Side-chain substitutions in a minibinder for a NarL/FixJ response regulator

The target, from a Microbacteriaceae DNA-binding response regulator of the NarL/FixJ family: MADHPIRVLVVDDDTMAANGLTMILSTATDLEVVGRCADGNEVAAAVAAHRPDVVLCDVRMPRMDGVAVVEALHGTGPRFLMMTAFDEDGRVLDAVTAGAAGFMLKDEDPHRILEAVRQVAAGDAAFSPRAAKQLAAWVQDSRGDDVRRDARAKMTQLTEREKAFALALVTGASDAELAQQFFVAETTVKSTLSGIRTKWGVRTRTELAVVVARSGA

The starting binder, 65 residues long: KMTIKELLEETKKFYDVYSGDNPEEYKKYRKEYGVDPDESPEEKKKNKKFFKEILEFLEELKKNE

This is the structural model for those sequences.
């Protein structure tokens, strides 16, 4: 058990978005919002003052955008989970290249936002299925048919059940949604997805989604 | 730390303002909460959806209390 809550810094120039994210985070007893910044140029001082575990950072900000924040501060302590109101081409790649641990849309299910913060705090990557799809599309454009053929071969390794779960995952389904859709316990969903990750030698839900997207499914 | 009931009440206020048909209340809201006056229709629509998702999430949590 963790001895203290995960310390979260919220960075967003939209007061209403910051309020909404703070409301979501406040529902979880294992999380604590320790500070808020209205622009990226404030983040270095806030990180020094608050020593957060996770920085939940908006991409678009007028003085210093979130990618620039990650470029400046990755590796200095906190892990960065990027948030955006828009599904923008190319921003996911920029964030990953800068060292972000995750990338989410702000209008994701609040349960997914909470889980993404927990994953990032634990050292895992947290990318929404939509963000993972954008990364996979970029990789496919860069590498061509060999990447697609390899991903398709990996899909043939799956049982019918595993394939159904993998395909549904790309559409953004949560573990709870998968459990409901396939009439199984959430623990069965988690073990099935873990089995797929083991078969493919990938570590995260996001990496799993990338393989599925590469296959053209 | 706010209770689920308090969070629900505050979220309903924000959602009603964004989804509302009352221009006077929207002007007051912008003044009171510092909402960006240059917010595009697309950003307003996205924020309305965002608070709707938060409202539904909080209602779910209250039901499970």
């Amino acid at each position: 058990m963790a001895d203290h809550p995960i310390r979260v810094l919220v960075v967003d120039d939209d007061t209403m978005a910051a309020n909404g994210l703070t409301m979501i985070l406040s529902t979880a007893t294992d999380l604590e919002v320790v500070g808020r910044c209205a622009d990226g140029n404030e983040v270095a001082a806030a990180v020094a003052a608050h020593r957060p575990d996770v920085v939940l950072c908006d991409v678009r900000m007028p003085r210093m955008d979130g990618v620039a924040v990650v470029e400046a501060l990755h590796g200095t302590g906190p892990r960065f989970l990027m948030m955006t109101a828009f599904d923008e081409d190319g921003r996911v790649l920029d964030a990953v290249t800068a060292g972000a641990a995750g990338f989410m849309l702000k209008d994701e299910d609040p349960h997914r936002i909470l889980e993404a913060v927990r994953q990032v705090a634990a050292g895992d990557a947290a990318f929404s299925p939509r963000a993972a799809k954008q990364l996979a599309a970029w990789v496919q454009d860069s590498r061509g048919d060999d990447v697609r053929r390899d991903a398709r071969a990996k899909m043939t390794q799956l049982t019918e059940r595993e394939k159904a779960f993998a395909l549904a995952l790309v559409t953004g389904a949560s573990d709870a949604e998968l459990a409901q859709q396939f009439f199984v316990a959430e623990t069965t969903v988690k073990s099935t997805l873990s089995g797929i990750r083991t078969k493919w030698g990938v570590r995260t839900r996001t990496e799993l989604a990338v393989v599925v997207a590469r296959s053209g499914a | 730390k706010m209770t689920i009931k308090e969070l629900l009440e505050e979220t309903k206020k924000f959602y009603d303002v964004y989804s509302g048909d009352n221009p006077e209340e929207y002007k007051k809201y912008r003044k009171e909460y510092g909402v960006d006056p240059d917010e595009s229709p697309e950003e307003k629509k996205k924020n309305k959806k965002f608070f709707k998702e938060i409202l539904e999430f909080l209602e779910e949590l209250k039901k499970n209390e």

The site was mostly helical, running from target D14, in a loop, through M16, G20, M23 and I24 to T27, with P110 and H111 alongside. The binder met it chiefly with helices 1 and 3. All structures and binding effects described here were computed, and none was measured. Each variant was made from the baseline, the best design up to that point. Below, residues belong to the binder unless labelled as the target's.

1. F51Y added a hydroxyl to a helix 3 ring that lay against target M16 and G20. In terms of predicted binding, it was an improvement over the starting design and became the baseline. Y51 kept both contacts, reached target M23 and hydrogen-bonded to the backbone of target M16 and G20, probably gaining a polar anchor without sacrificing packing. Elsewhere, E60 formed a hydrogen bond to target H111.

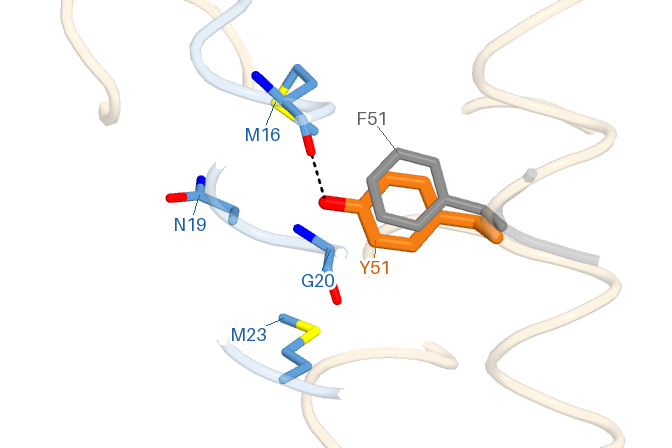
F51Y, with the old side chain in gray, the new one in orange, and target M16, N19, G20 and M23 in blue. Each close-up shows one of several predicted models, with close polar atoms joined by dashes; the text goes by what most predictions agree on, which may be fewer bonds.

2. E60L replaced the helix 3 glutamate that bonded to target H111. With this substitution, computed affinity slipped. L60 found no lasting partner on the target, which suggests that this edge of the interface suited an acidic side chain better than a hydrophobic one. E60 was retained.

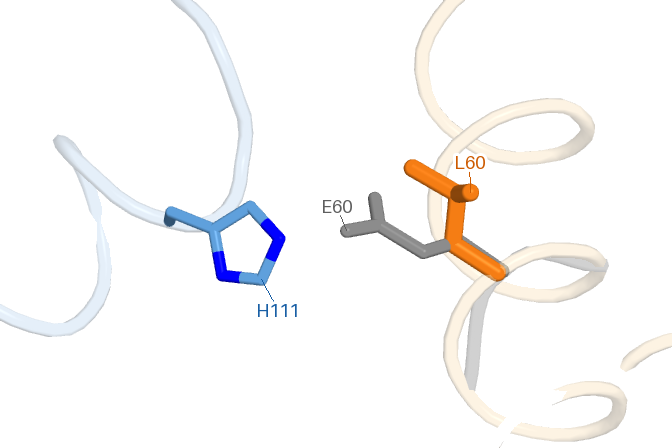
E60L beside target H111.

3. K1F put an aromatic ring at the N-terminus, where lysine hydrogen-bonded to the backbone of target L31. The variant was expected to bind far more weakly than the baseline and was dropped. It could not be placed reliably on the target, so its contacts were unknown. Loss of a polar anchor was one possible cause.

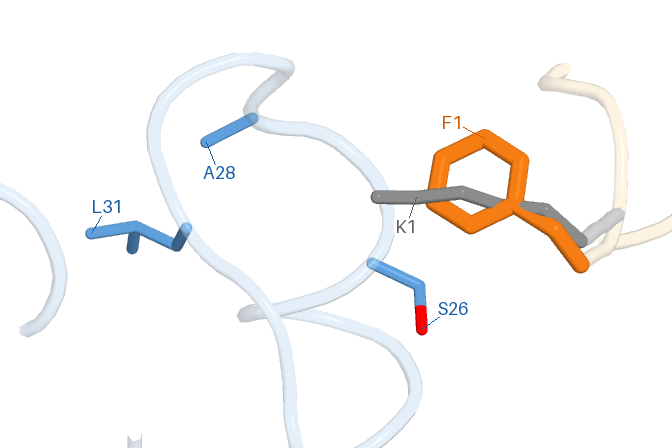
K1F laid onto the earlier design's pose, with target S26, A28 and L31.

4. N47R exchanged a helix 3 asparagine, hydrogen-bonded to target D14, for a long, positively charged residue. The binder bearing it was predicted to engage the target far less tightly, and N47 stayed. No dependable binding arrangement emerged. Although arginine can pair with aspartate, it may have been too large for this position.

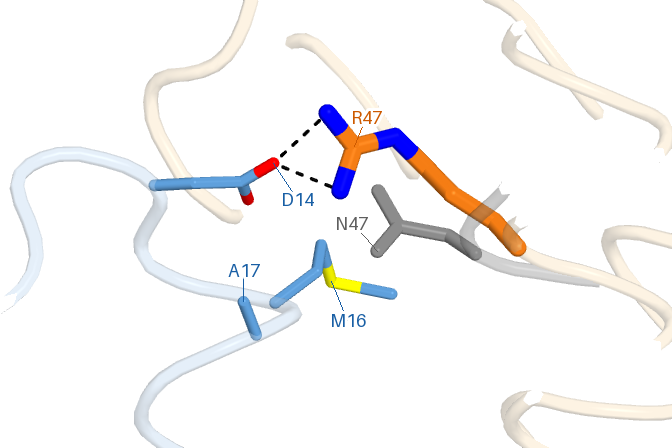
N47R with target D14, M16 and A17.

5. F14H made a helix 1 ring, which rested on target M16 and M23, smaller and more polar. The substitution hardly moved modelled binding and was not kept. H14 still touched target M16 but traded the contact with target M23 for a hydrogen bond to target N19, perhaps an even exchange.

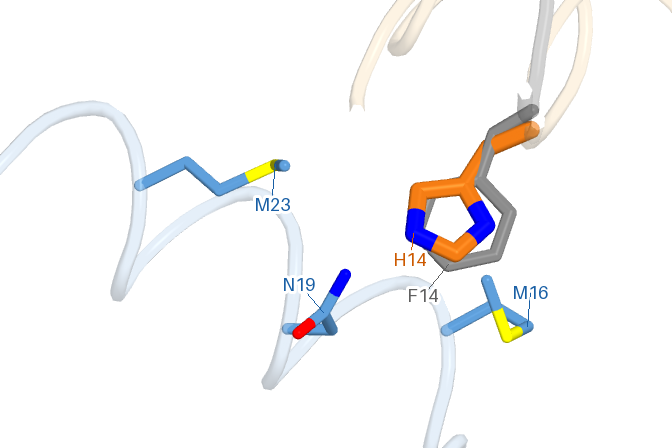
F14H with target M16, N19 and M23.

6. Y29F removed the hydroxyl from a helix 2 residue that had no persistent contact with the target. The variant was computed to bind more strongly than the baseline and replaced it. F29 settled against target M16, plausibly because a wholly nonpolar ring was easier to bury beside methionine.

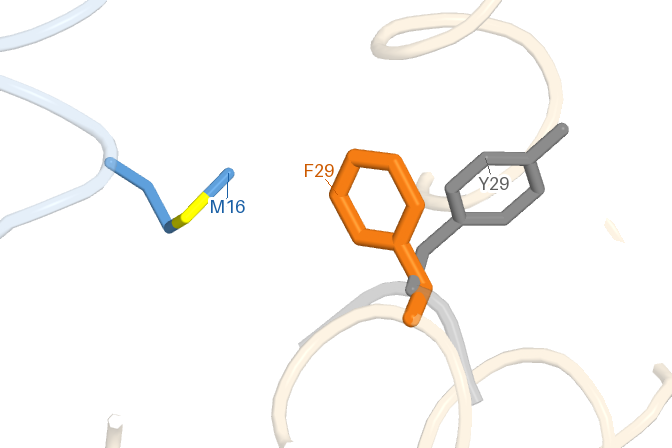
Y29F beside target M16.

7. F14I introduced a branched aliphatic side chain where phenylalanine now touched target M16, N19 and M23. For predicted binding, this was a step forward, and it was adopted. I14 contacted only target M16, while Y18 drew back from that methionine and Y51 from target M23. An aromatic ring was apparently unnecessary here, but the sparser contacts did not explain the gain.

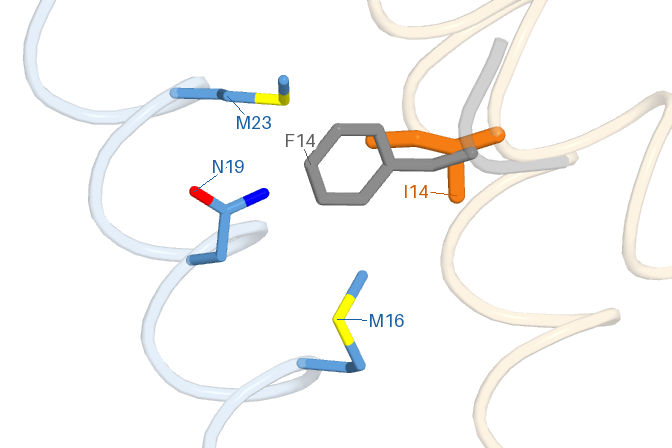
F14I with target M16, N19 and M23.

8. Y18S shortened a helix 1 residue that only grazed target M16. Where this change was made, predicted affinity fell, so Y18 remained. Serine was just as marginal a contact, but I14 lost its packing against target M16, and Y51 lost a hydrogen bond to target N19. The tyrosine may have helped hold other interface residues in place.

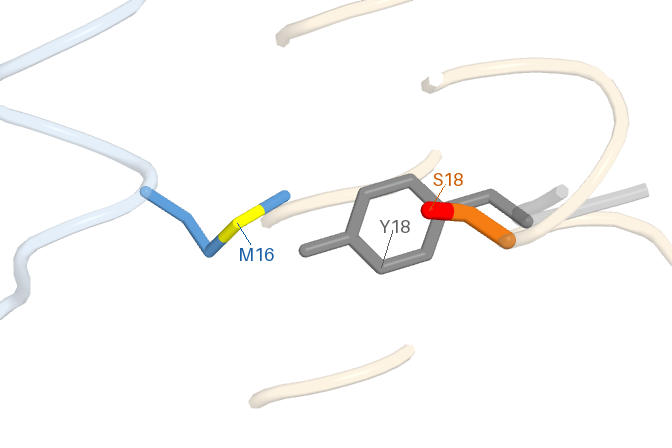
Y18S beside target M16.

9. N47L replaced the asparagine bonded to target D14 with a nonpolar residue of similar size. The variant was expected to bind about as tightly as the baseline, which stood. L47 lay against target D14, M16 and A17, so packing seemed able to stand in for the hydrogen bond. This pointed to bulk or charge as the likelier trouble with arginine.

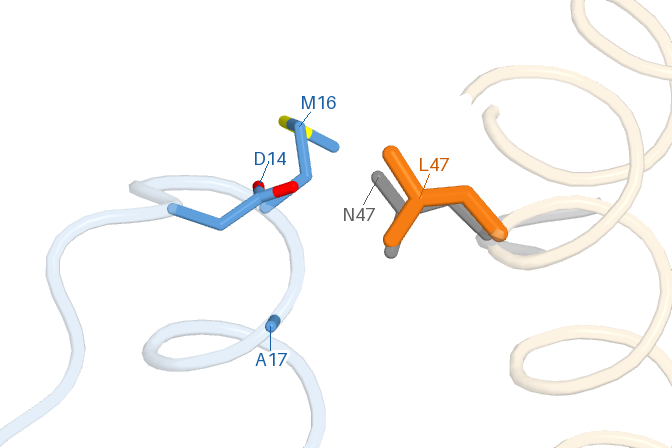
N47L with target D14, M16 and A17.

10. R30W placed a large ring on helix 2, where arginine had no regular contact with the target. The resulting binder was modelled as engaging the target about as tightly as the baseline and was set aside. W30 reached target M16 and Y33 hydrogen-bonded to target N19, but F29 lost its hold on the methionine. One ring may simply have displaced another.

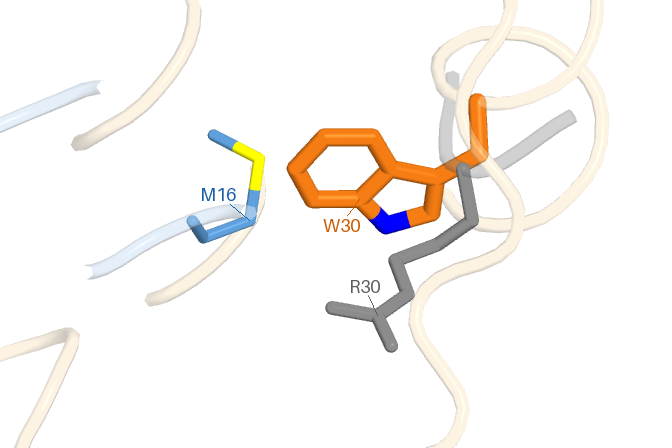
R30W beside target M16.

11. Y33F took the hydroxyl off a helix 2 tyrosine that leaned on target M16. It left predicted binding essentially unchanged, and Y33 was kept. F33 touched target T15, M16 and N19. The ring already reached the methionine, which may be why the change that helped at position 29 added little here.

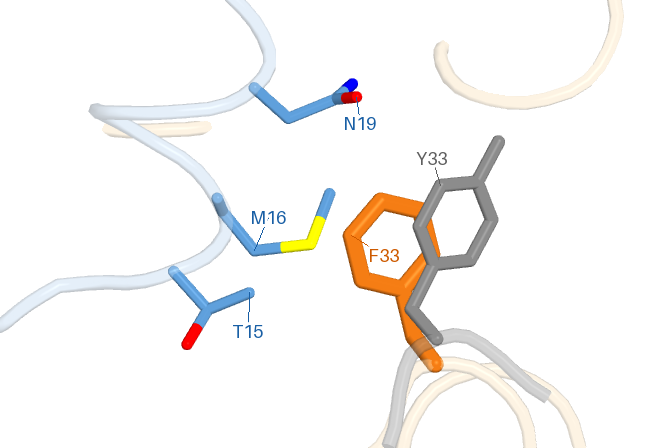
Y33F with target T15, M16 and N19.

12. V35S put a small polar residue in a loop where valine contacted target T15. The variant was computed to bind about as strongly as the baseline and was not carried forward. S35 only brushed target T15 and M16, suggesting that the valine's packing contributed little.

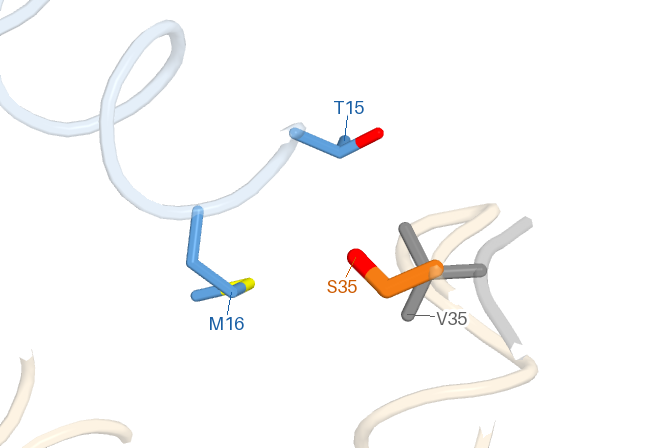
V35S with target T15 and M16.

13. E39K reversed the charge of a loop glutamate lying near the likewise negative target D14. In predicted binding it improved on the baseline, and it was adopted. K39 made no consistent contact itself, but K46 formed a salt bridge with target D14. Relief of repulsion and this new pairing probably outweighed two losses, the N47 hydrogen bond to target D14 and the F50 contact with target I24.

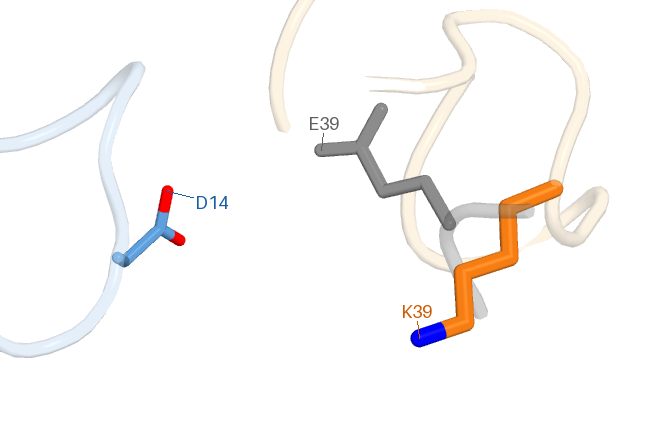
E39K with target D14.

14. Y33E replaced the helix 2 ring on target M16 with a carboxylate side chain. With this substitution, computed affinity dropped sharply, and the baseline stood. E33 still touched target M16, but V35 no longer did. The K46 salt bridge to target D14 disappeared, although K49 gained one to target D107. Since phenylalanine had been tolerated, the likely cause was loss of the ring, a new negative charge beside a nonpolar patch and target D14, or both.

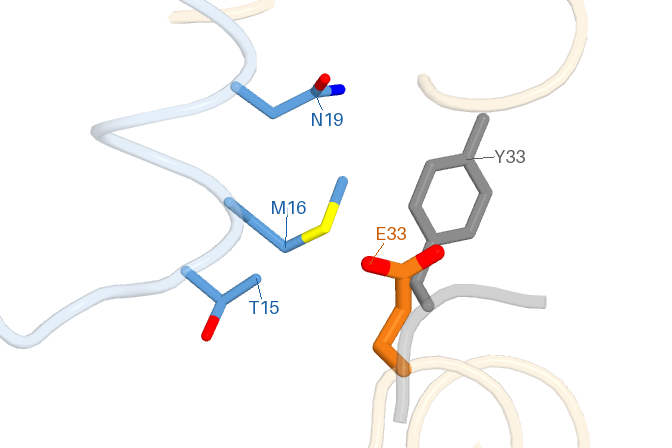
Y33E with target T15, M16 and N19.

15. E60D shortened the helix 3 glutamate, which by now scarcely reached target H111. The variant was expected to bind about as tightly as the baseline, so E60 stayed. Like leucine earlier, D60 had no stable target contact, yet it was tolerated. Charge or polarity therefore seemed to matter more than a particular hydrogen bond, though the two variants had different baselines.

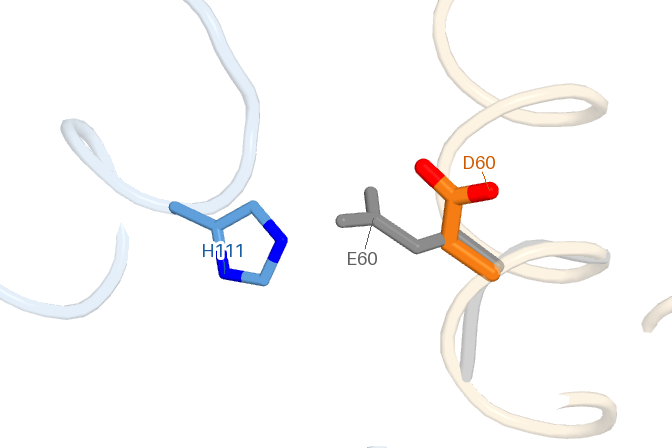
E60D beside target H111.

The best design carried F14I/Y29F/E39K/F51Y and was predicted to bind far better than the start. Its modelled interface was a confident one.

Its sequence: KMTIKELLEETKKIYDVYSGDNPEEYKKFRKEYGVDPDKSPEEKKKNKKFYKEILEFLEELKKNE

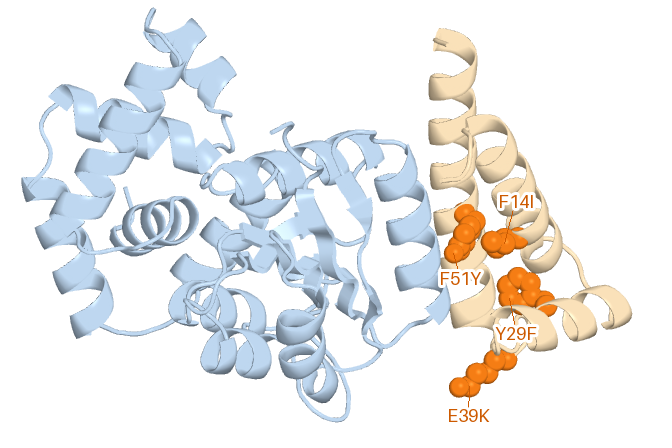
The final complex, with the target in pale blue, the binder in pale orange and the side chains of F14I/Y29F/E39K/F51Y as orange spheres.

The predictions favored a binder that surrounded target M16 with largely nonpolar side chains: isoleucine at 14, tyrosine at 18, phenylalanine at 29 and either of those rings at 33. At 51 they favored tyrosine, which combined packing with hydrogen bonds to the target helix. F50, I54, F57 and L61 continued the hydrophobic face toward target T27, with I4 and L7 alongside, although none of these was varied. Near target D14, lysine was preferred to glutamate at 39, and a medium-sized residue, polar or not, suited 47. At the edges, the predictions supported keeping lysine at 1 and an acidic residue at 60.

They argued most strongly against phenylalanine at 1, arginine at 47 and glutamate at 33, and also against serine at 18 and leucine at 60. New contacts alone, as at 30, 33 and 47, did not ensure tighter predicted binding.